Biochemist: An asparagine in one of the target's loops lies among several binder side chains. The target is an SLH domain-containing protein from a Caldisericales bacterium, possibly just one domain of it, and the binder is a nanobody.

Target: MTYLEAAKAKLNYPLTDNAFTLALTDRGLTASADYSNCSAFQLAYADTIMTLIHSPNVSEGGYSISMSERDNLLKLAQGIYEANGASSPMPKPTAKFVQRW

Starting nanobody: QVQLVESGGGLVQPRGSLRLSCAASGFTVSDWNMSWYRQAPGKEREMVSTIFNFLDHRNYSDSVKGRFTISRDNAKNTVYLHMNSLKPEDTAVYYCNARNYNENPWGQGTQVTVSS

Predicted starting complex, target first:
Amino acid sequence: MTYLEAAKAKLNYPLTDNAFTLALTDRGLTASADYSNCSAFQLAYADTIMTLIHSPNVSEGGYSISMSERDNLLKLAQGIYEANGASSPMPKPTAKFVQRW
Amino acid sequence: QVQLVESGGGLVQPRGSLRLSCAASGFTVSDWNMSWYRQAPGKEREMVSTIFNFLDHRNYSDSVKGRFTISRDNAKNTVYLHMNSLKPEDTAVYYCNARNYNENPWGQGTQVTVSS
Repeated sequence: MTYLEAAKAKLNYPLTDNAFTLALTDRGLTASADYSNCSAFQLAYADTIMTLIHSPNVSEGGYSISMSERDNLLKLAQGIYEANGASSPMPKPTAKFVQRW
Repeated sequence: QVQLVESGGGLVQPRGSLRLSCAASGFTVSDWNMSWYRQAPGKEREMVSTIFNFLDHRNYSDSVKGRFTISRDNAKNTVYLHMNSLKPEDTAVYYCNARNYNENPWGQGTQVTVSS
């Protein structure tokens, strides 16, 4: 299985393939390469969690995550960063709805 | 079709112990994120514990950490909540919840009552 397939199977929340691919690439992984449970993958997975919980209405159709689910996912990401010798990063910039002229 | 059936609730004295079970059918519990939530009368439903399919990582709410343990038995396709050192504030209906990419089913709930 590829890194992309593993990331999608393990998150269990809807993100686009591009969101997964970007997180993998930011950690130096090729999304189509053979999966291994390395530190880079675990950190990329944590980054997808941070993207999910800090993105307004991230899923198509207005899917949202409750405050309790958000806190739960944040704890998971923090645990992964700590286990891999990293600090919880600042949330990655997300596209915000901007008033258009 | 996906079903979650909770059992093991009941009346228990303070500082007592109880084990809740969530039997799942229609999916494999190790492939989904499995959670226990609880709701006391007049309060919002709150997360108690989750076991993630990611490395079997386990989360606990601060109010139960050190007292409750979540576990999974893949052979029985069942998730447990082992509750120790129970307090009156643990009185609630406890719900099993599962989540994958597409679905987020809930069980019917099981009542836990802690009173002296």

How do they meet?

Structural biologist: Every structure and binding effect here is inferred by computation, not observed. Numbering each chain sequentially, that asparagine is the target's Asn12, contacted by the nanobody's CDR1 and CDR2. CDR2 also lies against helices bearing Gln42, Tyr45, Asn72 and Leu76, while CDR3 reaches the target's Tyr13 and Glu69. This nanobody is our first working design.

Biochemist: Is N53K, in CDR2, expected to keep, gain or lose binding?

Structural biologist: It is likely to lose a great deal. The binder's Asn53 hydrogen-bonds to the target's Asn12 and Ala9 backbone and rests against Lys10. The variant yields no reliable bound structure, so I can only suspect that a long, positive side chain fits badly beside Lys10.

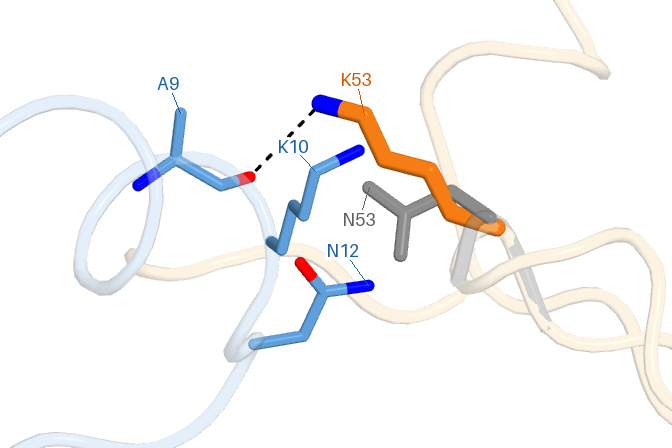
N53K near the target's Ala9, Lys10 and Asn12, with the old side chain gray, the new one orange and target residues blue. Dashes in these pictures mark polar contacts in a single prediction; the text counts only contacts that most of the models share.

Biochemist: Is the Y101I variant, in CDR3, a poorer binder than the working design?

Structural biologist: No, it is predicted to be about equivalent. Tyrosine leans on the target's Tyr13. Isoleucine does too, adding contact with Pro14 and a backbone-to-backbone hydrogen bond with Asn12. The aromatic ring seems dispensable, but the mutation is not kept.

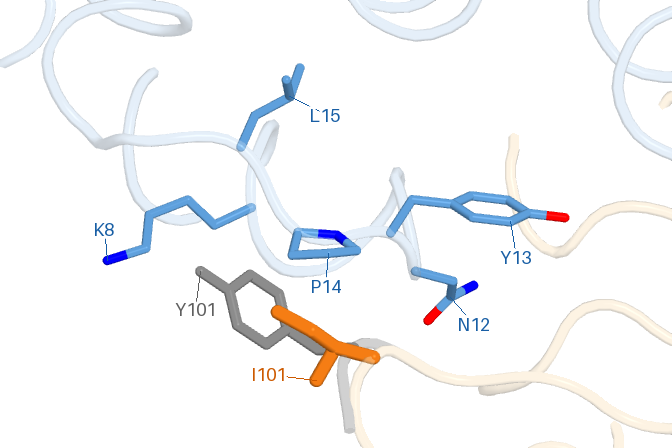
Y101I beside the target's Asn12, Tyr13 and Pro14.

Biochemist: Could Y101R give the binder a tighter hold?

Structural biologist: Yes, the modelled hold is tighter, and Arg101 joins the working design. It gives up Tyr13 but forms a salt bridge with the target's Glu60 and a hydrogen bond to the Leu15 backbone, despite the like charge of Lys8 nearby. Isoleucine also makes its Pro14 and Asn12 contacts, so arginine's polar tip probably explains the gain.

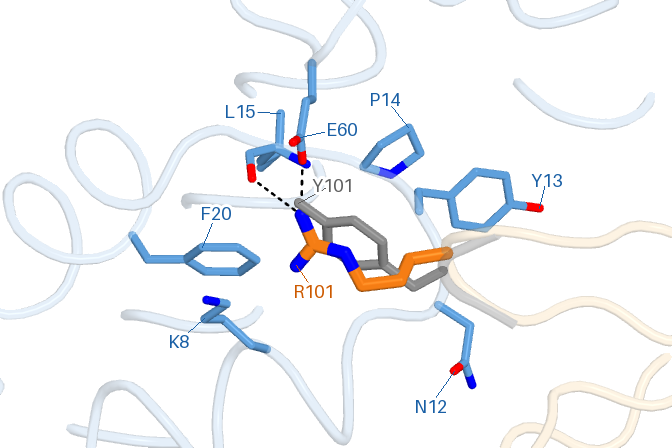
Y101R with the target's Lys8, Asn12, Pro14, Leu15 and Glu60.

Biochemist: True or false: N59M, in CDR2, would outperform the working design.

Structural biologist: False, it is predicted to underperform badly. The binder's Asn59 hydrogen-bonds to both the side chain and backbone of the target's Asn72. Methionine merely lies against Asn72, Lys75 and Leu76, and the binder's Tyr60 loses its backbone hydrogen bond to Lys75. Nonpolar contact appears a poor substitute here.

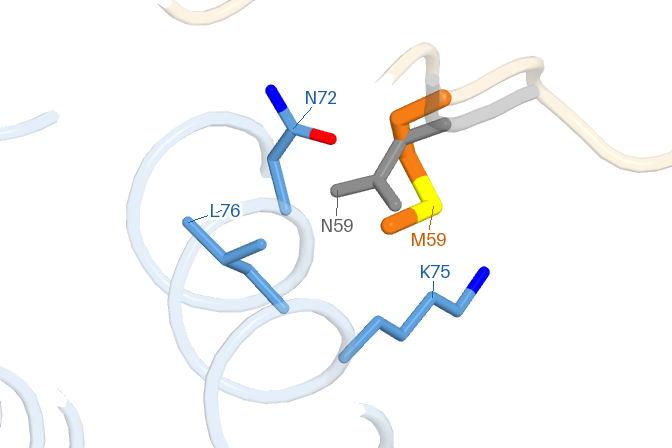
N59M beside the target's Asn72, Lys75 and Leu76.

Biochemist: If L55V were made in CDR2, would the binder lose grip?

Structural biologist: Yes, its predicted grip loosens sharply. Leucine sits against the target's Gln42, whereas the shorter valine only grazes Leu76. In CDR3, Arg99 also loses the target's Tyr63, and Arg101 its bond to Leu15, hinting that the whole binder shifts.

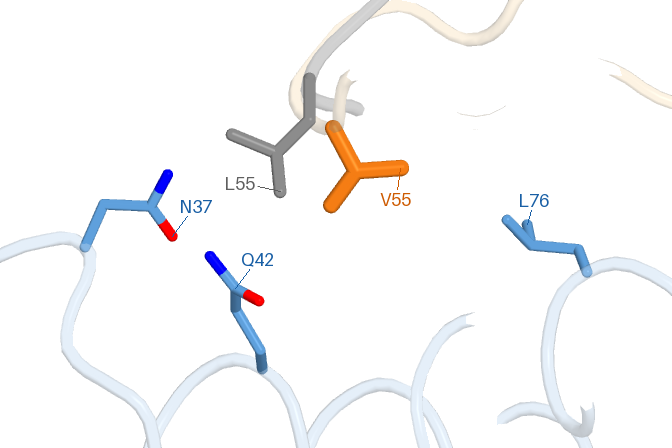
L55V with the target's Asn37, Gln42 and Leu76.

Biochemist: Does R99P, in CDR3, leave affinity intact?

Structural biologist: No, computed affinity drops steeply. Arginine lies against the target's Tyr13 and Tyr63, hydrogen-bonds to Tyr63 and pairs with Glu69. Proline only touches Glu69, and the binder's Asn33 loses Asn12. Small gains elsewhere do not compensate. Both the missing charge and a stiffened backbone could contribute.

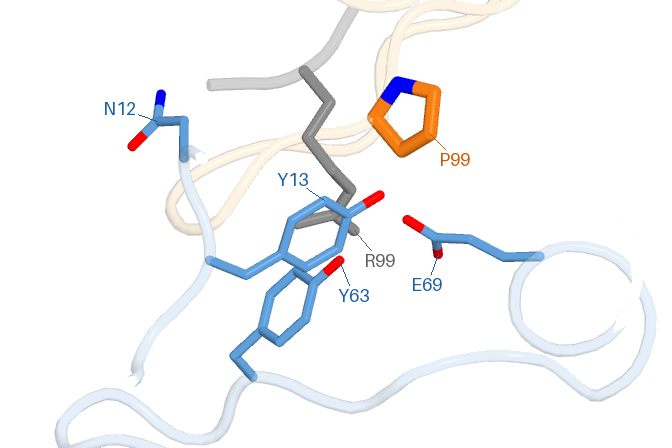
R99P with the target's Tyr13, Tyr63 and Glu69.

Biochemist: Should we expect N59E to keep, gain or lose binding?

Structural biologist: It is likely to lose heavily. Glutamate touches the target's Asn72 and Lys75, but the hydrogen bonds to Asn72 vanish and no salt bridge with Lys75 replaces them. Unlike asparagine, a charged glutamate side chain cannot donate a hydrogen bond, which may matter.

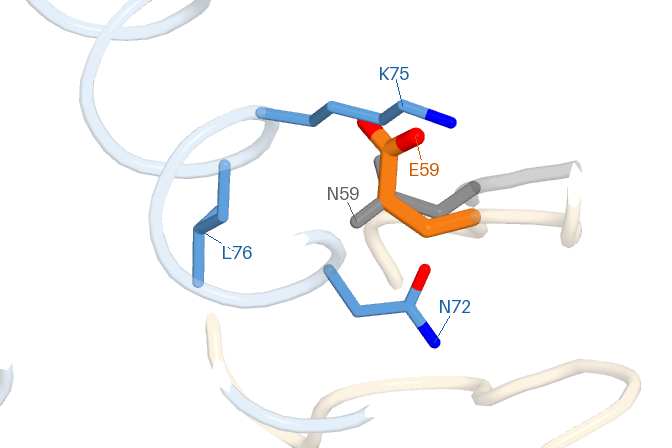
N59E beside the target's Asn72, Lys75 and Leu76.

Biochemist: Is the F54M variant, in CDR2, a poorer binder?

Structural biologist: Yes, far poorer by prediction. Phenylalanine nestles among the target's Lys10, Gln42, Tyr45 and Ile80. Methionine keeps Gln42 and Tyr45 and finds Phe41, but lets go of Lys10 and Ile80. The binder's Asn53 also trades its bonds to Ala9 and Asn12 for the Lys10 backbone. A broad, rigid ring probably fills this hollow and steadies its neighbor.

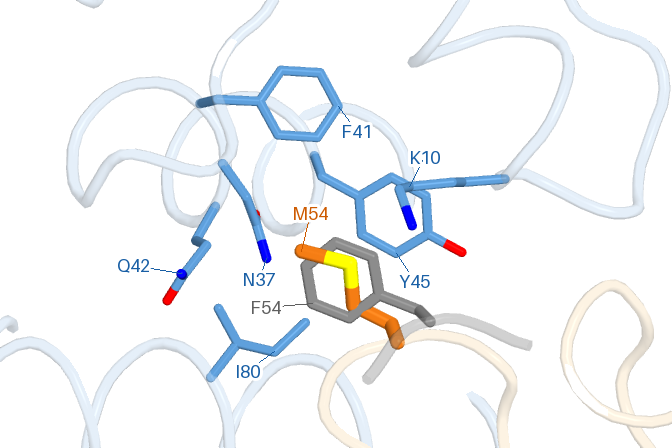
F54M among the target's Lys10, Phe41, Gln42, Tyr45 and Ile80.

Biochemist: Could W32Y, in CDR1, tighten the hold?

Structural biologist: No, the predicted hold is looser. Either ring only brushes the target's Asn12, and the binder's Asn100 actually gains contact there, so the contacts do not explain the loss. Tryptophan may support the loop's shape.

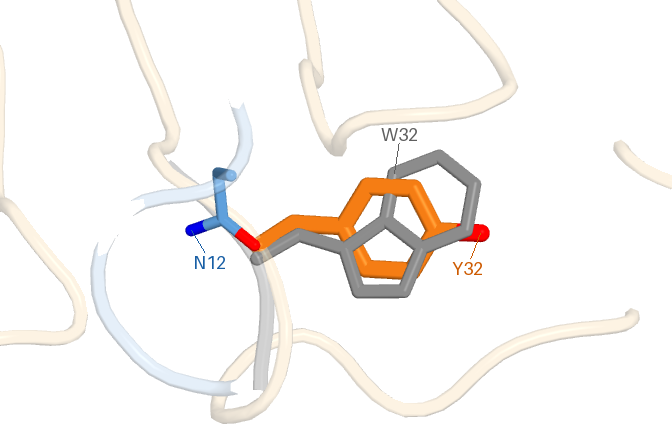
W32Y near the target's Asn12.

Biochemist: True or false: N100D, in CDR3, would beat the working design.

Structural biologist: True, it is expected to bind better, and Asp100 joins Arg101 in the working design. Asparagine scarcely reaches the target's Asn12, while aspartate hydrogen-bonds to it. The binder's Asn33 loses its own bond to Asn12, but a charged acceptor may be the better partner.

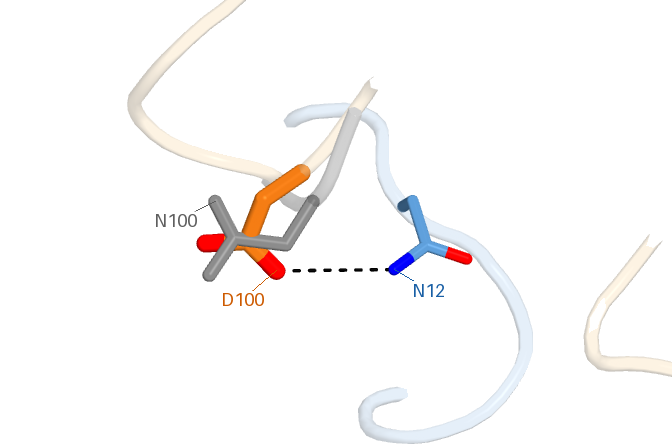
N100D beside the target's Asn12.

Biochemist: Would the N59K variant lose grip?

Structural biologist: Yes, its predicted grip is much weaker. No trustworthy bound arrangement emerges, so there are no new contacts to read. Lysine plausibly cannot reproduce asparagine's bonding to the target's Asn72, and it brings positive charge near Lys75.

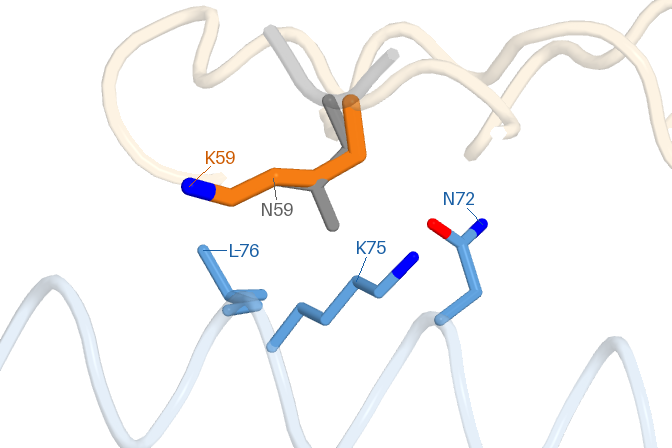
N59K near the target's Asn72, Lys75 and Leu76.

Biochemist: Does L55I leave affinity intact?

Structural biologist: No, modelled affinity drops. Leucine's firm contact with the target's Gln42 gives way to glancing ones with Asn37, Gln42 and Ile80. The binder's Phe54 gains Phe41, but Asp100 loses its bond to Asn12. Isoleucine matches leucine in size yet branches next to the backbone, like valine, so shape seems to count.

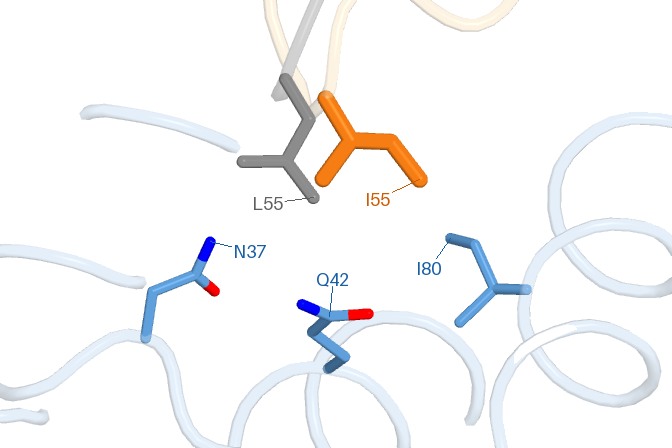
L55I with the target's Asn37, Gln42 and Ile80.

Biochemist: Is D31S, in CDR1, expected to keep, gain or lose binding?

Structural biologist: It is likely to keep it. This position hydrogen-bonds to the target's Asn12 through its backbone, which serine does equally well. The working design retains Asp31.

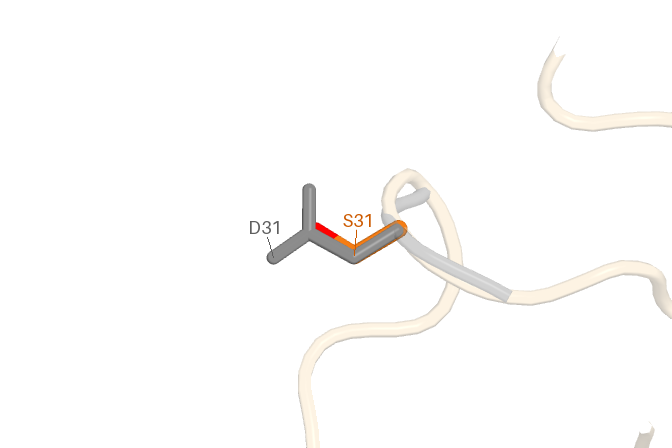
D31S, with no target residue close enough to be drawn.

Biochemist: Is the T50A variant, in CDR2, a poorer binder?

Structural biologist: Yes, it is predicted to be much poorer. Threonine hydrogen-bonds to the target's Asn72, while alanine has no hydroxyl and hardly reaches it. Other contacts hold, which points to that bond as the cause.

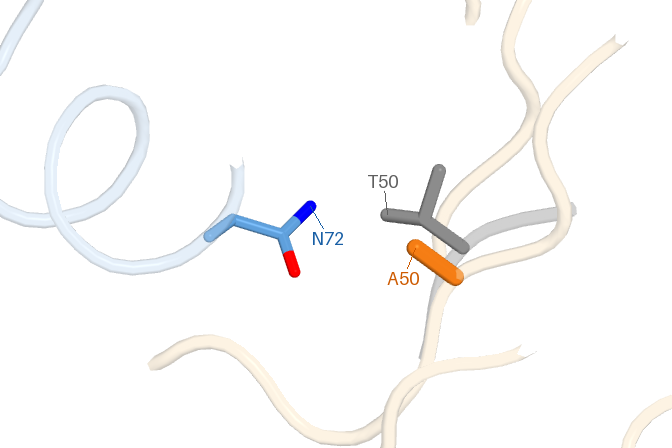
T50A beside the target's Asn72.

Biochemist: Could S35L, in CDR1, give a tighter hold?

Structural biologist: No, the computed hold stays similar, and Ser35 remains. Serine has no consistent target contact, and leucine just skims Asn72. The binder's Phe54 and Leu55 gain contact with the target's Phe41 and Ile80, respectively, while Asn33, Asn53 and Asp100 lose contacts with Asn12. These shifts may cancel.

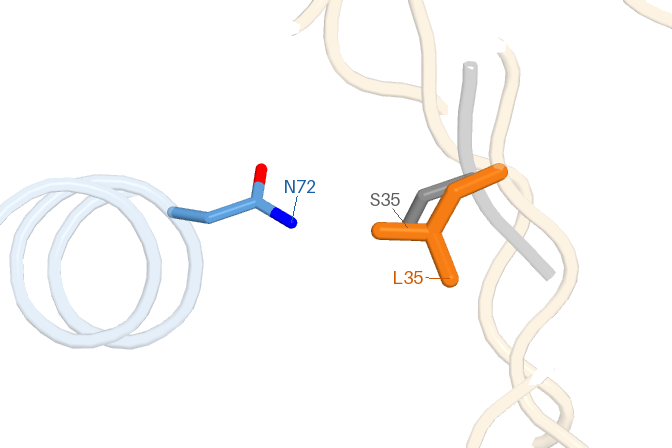
S35L near the target's Asn72.

Biochemist: True or false: T50Q would outperform the working design.

Structural biologist: False, it is expected to fall far short, with no dependable model of the complex. Glutamine can hydrogen-bond, but is probably too long to replace threonine against the target's Asn72. Taken with alanine, this suggests a need for both polarity and compactness.

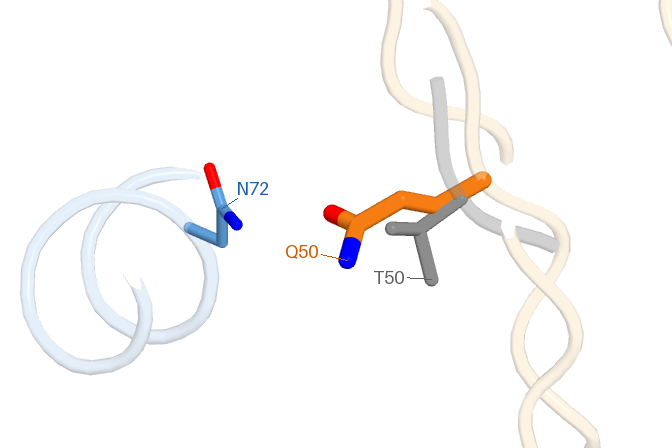
T50Q near the target's Asn72.

Biochemist: If N59R were made, would the binder lose grip?

Structural biologist: Yes, the modelled grip loosens, though not drastically. Arginine hydrogen-bonds to the side chain of the target's Asn72 and lies against Asn72 and Lys75. However, the bond to Asn72's backbone goes, Lys75 presents a like charge, and the binder's Asn33 slips off Asn12. Retaining some bonding to Asn72 may be what softens the loss.

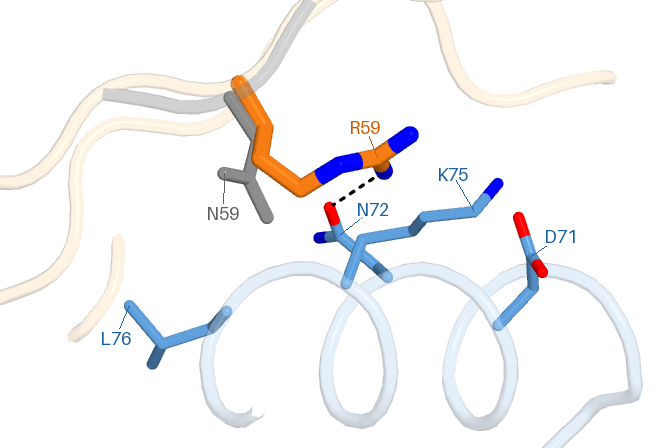
N59R with the target's Asp71, Asn72, Lys75 and Leu76.

Biochemist: Which design comes out best overall?

Structural biologist: The N100D/Y101R variant, predicted to bind better than the starting nanobody, with moderate confidence in its interface.

Final nanobody: QVQLVESGGGLVQPRGSLRLSCAASGFTVSDWNMSWYRQAPGKEREMVSTIFNFLDHRNYSDSVKGRFTISRDNAKNTVYLHMNSLKPEDTAVYYCNARDRNENPWGQGTQVTVSS

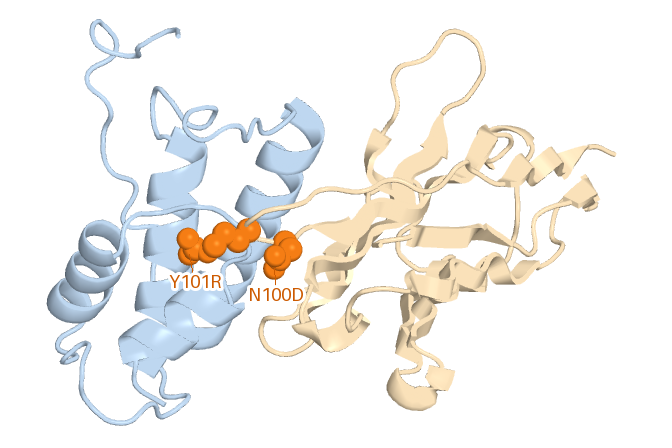
The final complex, with the target pale blue, the binder pale orange and the side chains changed by N100D/Y101R as orange spheres.

Biochemist: What does this target want from a binder?

Structural biologist: The predictions favor compact polar partners for its asparagines: the binder's Thr50 and Asn59 at Asn72, and Asn53 and Asp100 at Asn12. They favor an aromatic Phe54 in the hollow by the target's Tyr45 and Ile80, Leu55 against Gln42, and Arg99 by Tyr13 and Glu69. Arginine is preferred at binder position 101, although its reach to Glu60 and Leu15 is uncertain, since the final model retains only its backbone bond to Asn12. Trp32 is worth keeping, while positions 31 and 35 tolerate the changes tried.

They disfavor longer side chains at binder positions 50, 53 and 59, removing the hydroxyl at 50, methionine at 54, branching next to the backbone at 55, and proline at 99.